# A minibinder against a bacterial polyketide cyclase

A glycine has no side chain to offer, yet one in a loop of this target, a bacterial polyketide cyclase, met the starting binder through both packing and a backbone hydrogen bond.

The target sequence was: MSVEQVVRGFIEQVRSGKSPELSAQYLAPVVIAHQIVSGVSEAIERTPENYRLHVEEFLEAYGSYELLIEEFLVQDEKVYVRWRQEGRHVGNILGYEPTGLKLSTVGSAVYRVSGNKIVEYWIQQENQGLLNQLEANLEQFS

The 81-residue minibinder began as: MSFKYTEEDREKAIRKKFDEKELDELLKNIEGIGNITLKDGIYEVSFKDKDGNIYIYDLNKEELKKFMDLAMKYLAPPLKQ

The binder's first strand lay against that glycine, target G95, while its third helix and tail reached across other parts of the enzyme. All structures and changes in binding described here were computed, not measured.

## 1. L38V

Binder L38, in the first strand, rested against target helix residues L138 and E139. Shortening it to valine left predicted binding on par with the starting sequence, which remained the working design. Valine reached only L138, suggesting that the contact with E139 was dispensable.

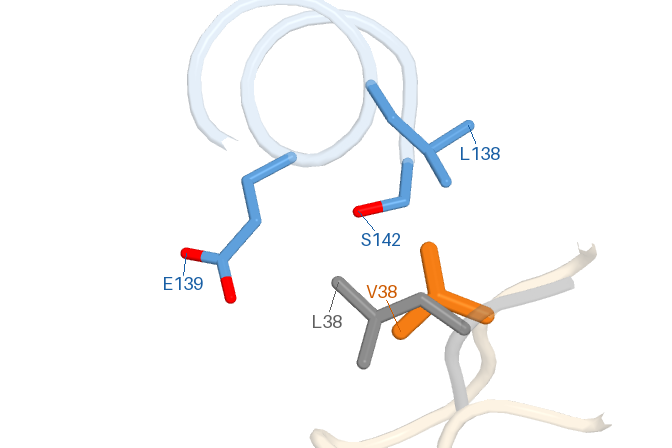
L38V is shown with the old side chain in gray, the new in orange, and target L138, E139 and S142 in blue. Throughout, dashed lines are the polar contacts of just the one model drawn; the description keeps to bonds found in a majority of the models.

## 2. I36Y

This edit put tyrosine in place of binder I36, the first-strand residue that bonded to the backbone of target G95 and lay against G95 and Y96. The variant was predicted to underperform the working design. No reliable pose emerged, so a ring too bulky for the loop was only a possible explanation.

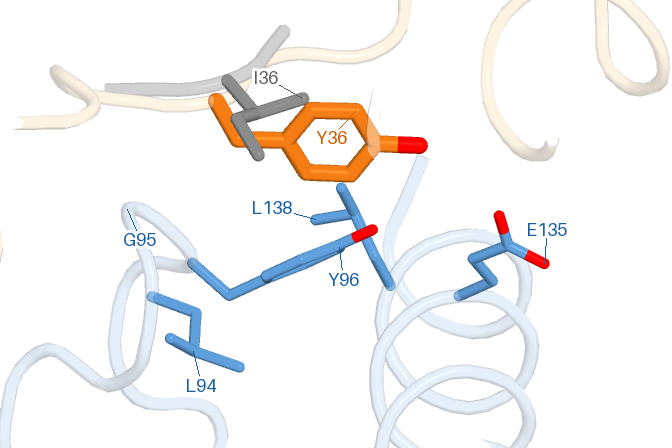
I36Y is shown with target L94, G95, Y96, E135 and L138.

## 3. K80E

In the binder's tail, K80 formed a salt bridge with target E42, touched Q35 and I44, and bonded through its backbone to R46. Reversing its charge with glutamate was likely a wash. E80 merely grazed target Q35 and H54, and binder Q81 lost contacts with H54, F58 and Q125. The original tail arrangement apparently contributed little.

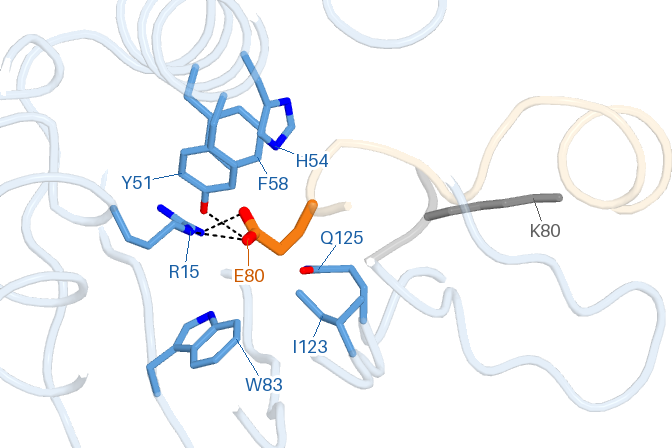
K80E is shown near target R15, Y51, H54 and F58, with the old binder laid onto the new pose.

## 4. I33S

Serine replaced binder I33, which leaned on target L94 and G95 from the first strand. In predicted binding this was neither a gain nor a loss. The small polar residue retained only the L94 contact, and isoleucine stayed in the working design.

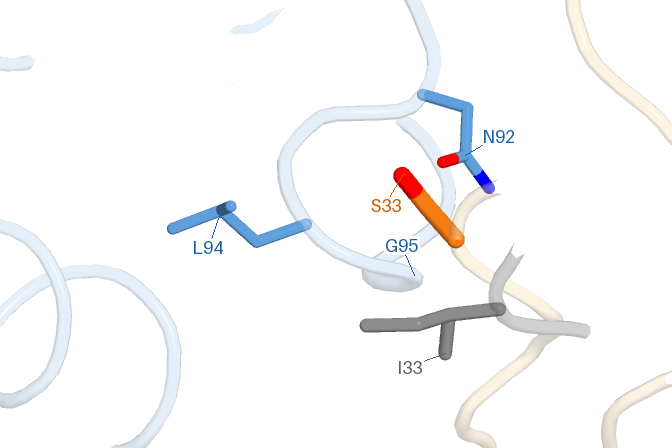
I33S is shown beside target N92, L94 and G95.

## 5. Y43K and K65Q

Two binder edits came together. Lysine replaced Y43, in the second strand, which touched target E135 and L138 and hydrogen-bonded to E139; glutamine replaced K65, in the third helix, which formed a salt bridge with E135. The pair made the binder inferior in modelled binding. The pose was uncertain, and although both edits may have loosened the hold on the target helix, neither could be blamed alone.

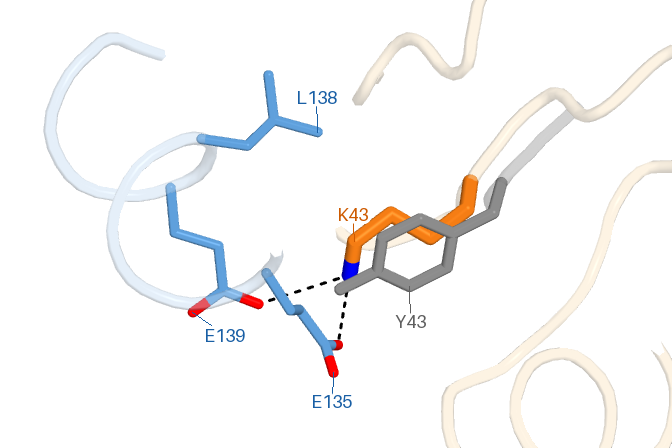
Y43K is shown with target E135, L138 and E139.

## 6. I56L

Binder I56, in the third strand, had no lasting contact with the target. Its leucine variant matched the working design in the predictions. Leucine formed no lasting contact either, as might be expected of a conservative exchange away from the interface.

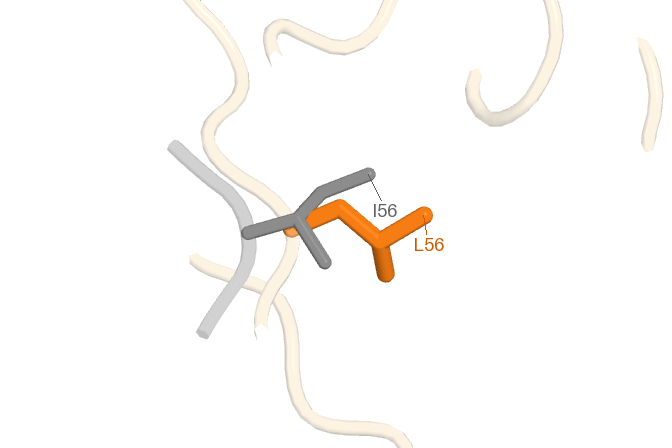
I56L is shown with no target residue near enough to draw.

## 7. N35Q

Binder N35, in the first strand, touched and hydrogen-bonded to target E97. Lengthening it to glutamine likely made no difference. The longer amide preserved the hydrogen bond, and a new salt bridge from binder K4 to E97 brought no evident benefit.

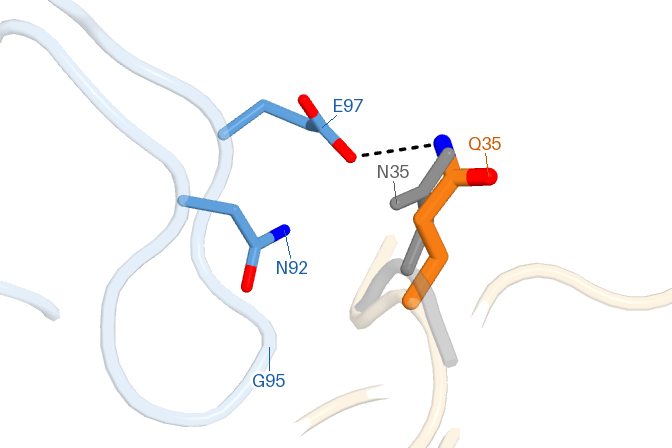
N35Q is shown with target N92, G95 and E97.

## 8. N35R

The same binder asparagine, still paired with target E97, next became arginine. Predicted binding took a large step forward, and N35R entered the working design. Arginine lay against E97, while the backbone of neighbouring binder G34 gained a hydrogen bond to target N92. A positive charge probably suited the acidic neighbour, though no salt bridge was seen, and the strand may have settled better against the loop.

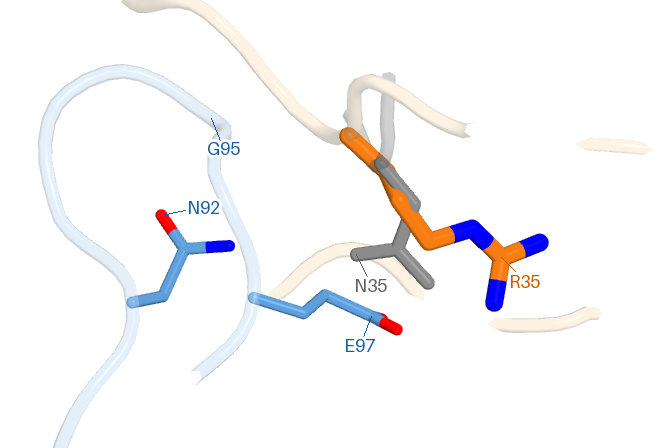
N35R is shown with target N92, G95 and E97.

## 9. K80N

Asparagine replaced binder K80, which then paired with target E42, touched I44 and bonded through its backbone to R46. The edit made the binder superior in predicted binding and was carried forward. N80 lost the salt bridge but hydrogen-bonded to target Q35, touched I123, and made backbone bonds to R46 and H54. Binder Q81 exchanged its bond to target Q35 for contacts with Y51. The short amide seemingly allowed a better-fitting polar network.

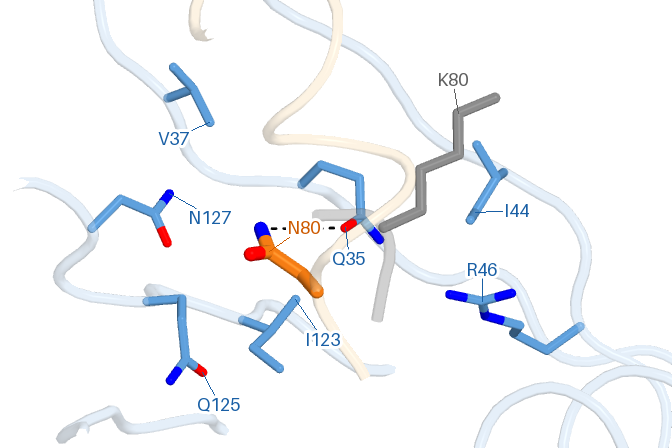
K80N is shown among target Q35, I44, R46 and I123.

## 10. I33A

Binder I33, still against target L94 and G95, was trimmed to alanine. The variant was computed to fall far short of the working design. Alanine touched only L94, and despite some gains in the tail, binder M68, M72 and P77 lost contacts with target L131, L94 and Q35, respectively. Since serine had been tolerated in an earlier background, small size alone did not explain the result; the third helix may have shifted.

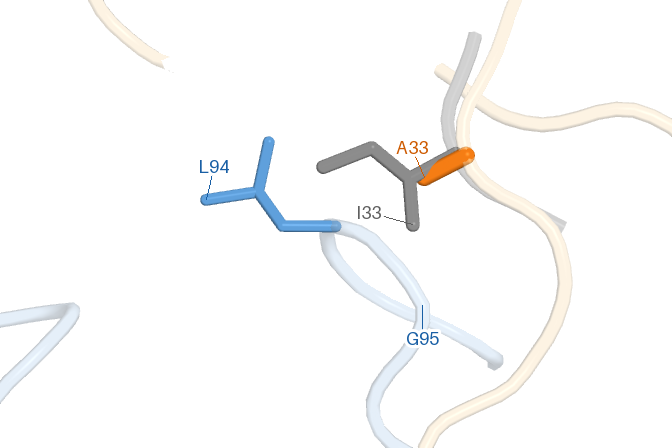
I33A is shown beside target L94 and G95.

## 11. N80T

Threonine replaced binder N80, the tail's link to target Q35, R46, H54 and I123. This was likely a setback. T80 bonded to R46 and touched target Q35 and I44, but lacked the hydrogen bonds to Q35 and H54, and the binder's third helix lost packing. The branched hydroxyl side chain apparently could not reproduce the amide's geometry.

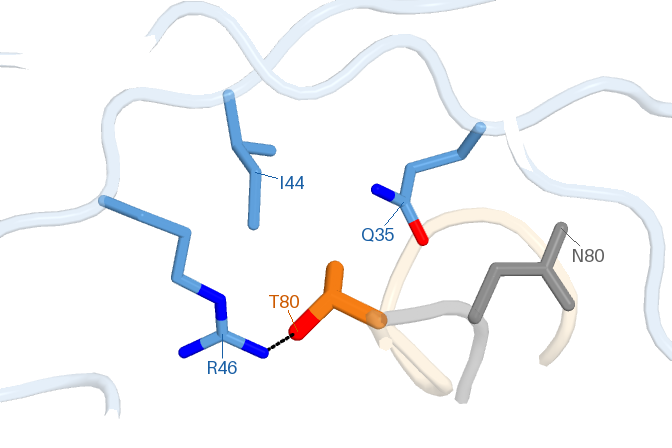
N80T is shown with target Q35, I44 and R46, the old binder overlaid on the new pose.

## 12. I33M

Flexible methionine took the place of binder I33 against target L94 and G95. Modelled binding moved neither forward nor back, and the edit was not kept. Methionine held only L94, while binder P77 gained a contact with target V37. Once again, losing the G95 contact carried no clear penalty.

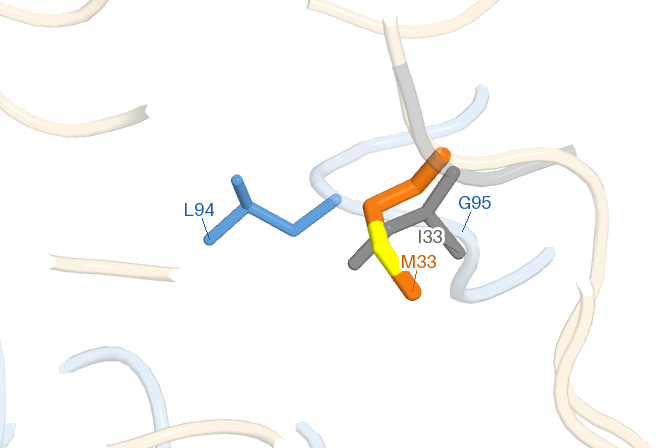
I33M is shown beside target L94 and G95.

## 13. Y43G

Glycine removed the side chain of binder Y43, which rested on target L138 and hydrogen-bonded to E139. The edit left the binder far inferior in predicted binding. G43 made no stable contact, and distant binder Q81 lost its hold on target Y51. Losing both ring and hydroxyl probably mattered, and glycine may also have destabilized the strand.

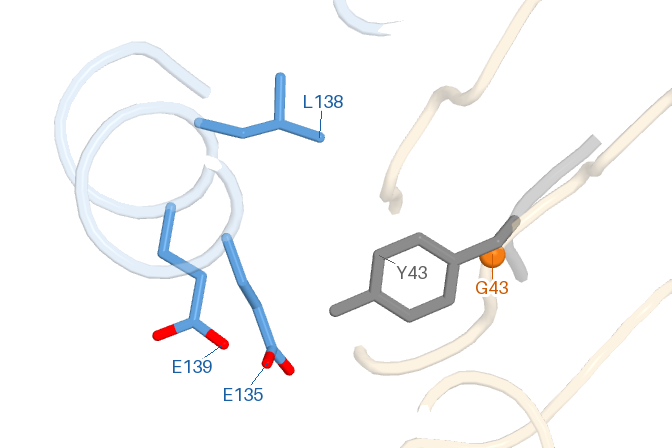
Y43G is shown with target E135, L138 and E139.

## 14. P77K and P78Y

Two prolines near the end of the binder's third helix changed together: P77, against target Q35 and E42, became lysine, and P78, backbone-bonded to target H54, became tyrosine. The variant was predicted to outperform the working design, and both edits were kept.

K77 retained the packing and added a salt bridge with E42, whereas Y78 only brushed target H54 and F58. Binder M68 reached target L94, and binder L79 and Q81 gained hydrogen bonds to target Q125 and Y65, respectively. Charge pairing or relief from proline's rigidity could have helped, but the trial did not separate the edits.

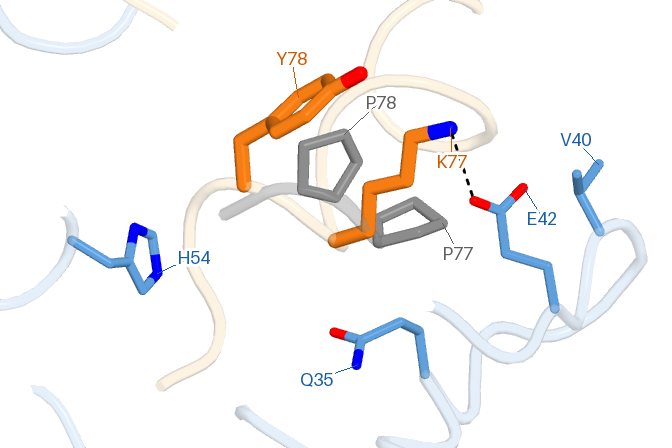
P77K and P78Y are shown with target Q35, V40, E42 and H54.

## 15. I33L

Binder I33, on target L94 and G95, was exchanged for its isomer leucine. The edit was likely a change for the worse. Leucine touched only L94, and the bond from binder G34 to target N92 disappeared, although new packing arose elsewhere. The altered branching may have nudged the strand off the loop.

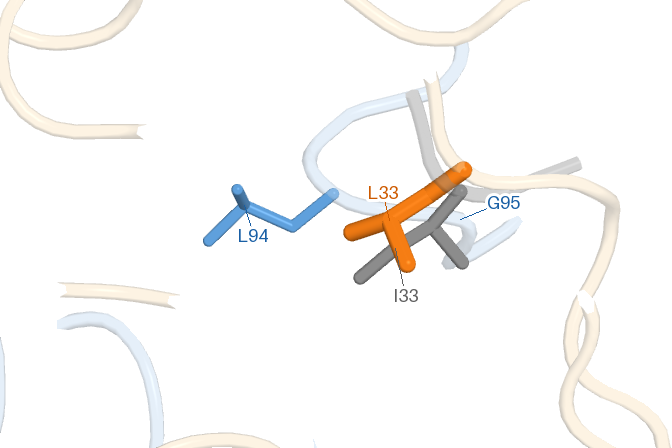
I33L is shown beside target L94 and G95.

## 16. R35A

Binder R35, lying against target E97, was cut back to alanine. In predicted binding this was a step backward. Alanine still touched E97, but binder G34 lost its bond to target N92, and binder M68 and M72 left target L94. New contacts from binder S2 to N92 apparently did not compensate. Together with the neutral glutamine trial, this suggested a role for arginine's charge or reach.

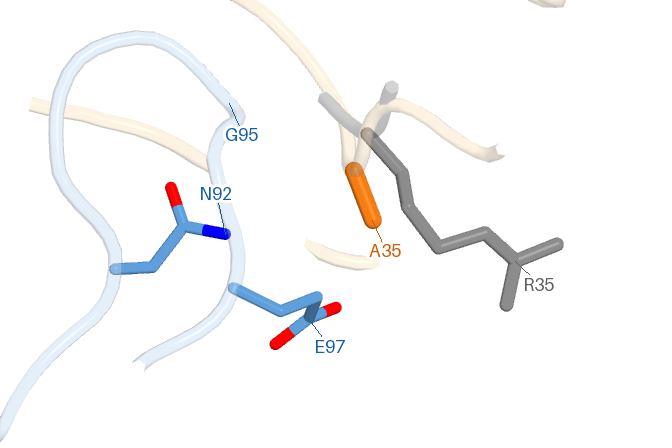
R35A is shown with target N92, G95 and E97.

## 17. L79K

Lysine replaced binder L79, which ended the third helix, nestled against target L94 and N127, and bonded through its backbone to Q125. The edit made the binder inferior in computed binding. K79 only skimmed target Q35 and I44, and binder K77 and N80 both lost contacts. A charged tip probably suited the nonpolar surface of L94 poorly.

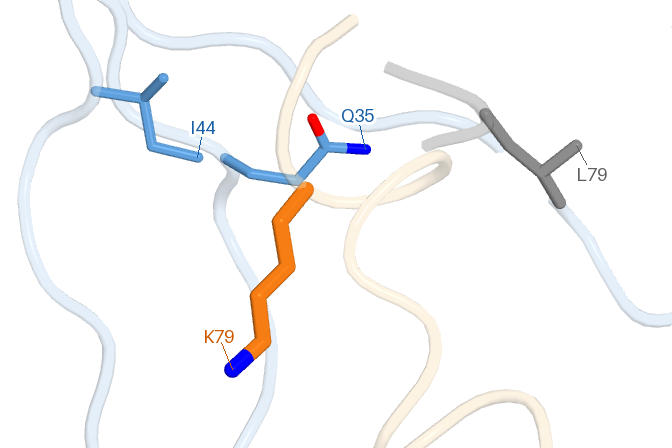
L79K is shown with target Q35 and I44, the old binder superimposed on the new pose.

## 18. Q81H

The binder's terminal Q81 hydrogen-bonded to target R15 and Y65, sat among R15, Y51, H54 and F58, and made backbone bonds to Y51 and Y121. Its histidine variant was predicted to match the working design and was not adopted. Histidine kept most of these partners, bonding to R15 at its backbone but no longer to Y121. Its polar ring seemed an adequate substitute for the amide.

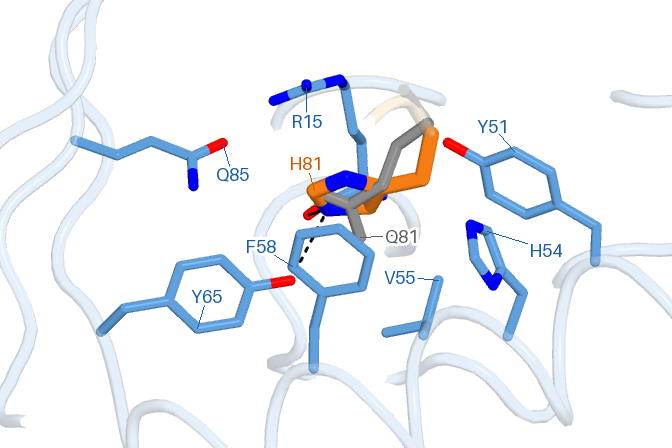
Q81H is shown among target R15, Y51, H54, F58 and Y65.

## What the target wanted from a binder

The best design carried N35R, P77K, P78Y and K80N. It was predicted to bind far better than the start, with a confidently modelled interface.

Its sequence was: MSFKYTEEDREKAIRKKFDEKELDELLKNIEGIGRITLKDGIYEVSFKDKDGNIYIYDLNKEELKKFMDLAMKYLAKYLNQ

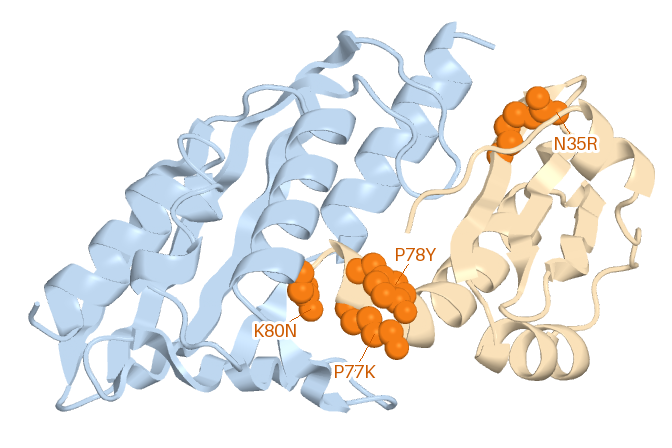
The final complex is shown with the target in pale blue, the binder in pale orange, and side chains that differ from the start as orange spheres.

Along the target loop from N92 to E97, the predictions favored a binder strand held by backbone hydrogen bonds, with arginine at 35 and isoleucine rather than tyrosine at 36. Isoleucine was also the safest choice at 33, where serine and methionine were tolerated but alanine and leucine were not. Those trials spanned different backgrounds and followed no simple rule of size.

At the target helix bearing E135, L138 and E139, the favored binder offered tyrosine at 43 and leucine or valine at 38, with K61 and K65 forming salt bridges. Nonpolar binder residues M68, M72 and L79 covered target L94, although the methionines were never varied.

Toward the binder's tail, the predictions favored K77 and Y78 as a pair, asparagine at 80, and glutamine or histidine at 81 among the target's aromatic residues. They weighed against threonine at 80, lysine at 79, the combination of Y43K and K65Q, and especially glycine at 43.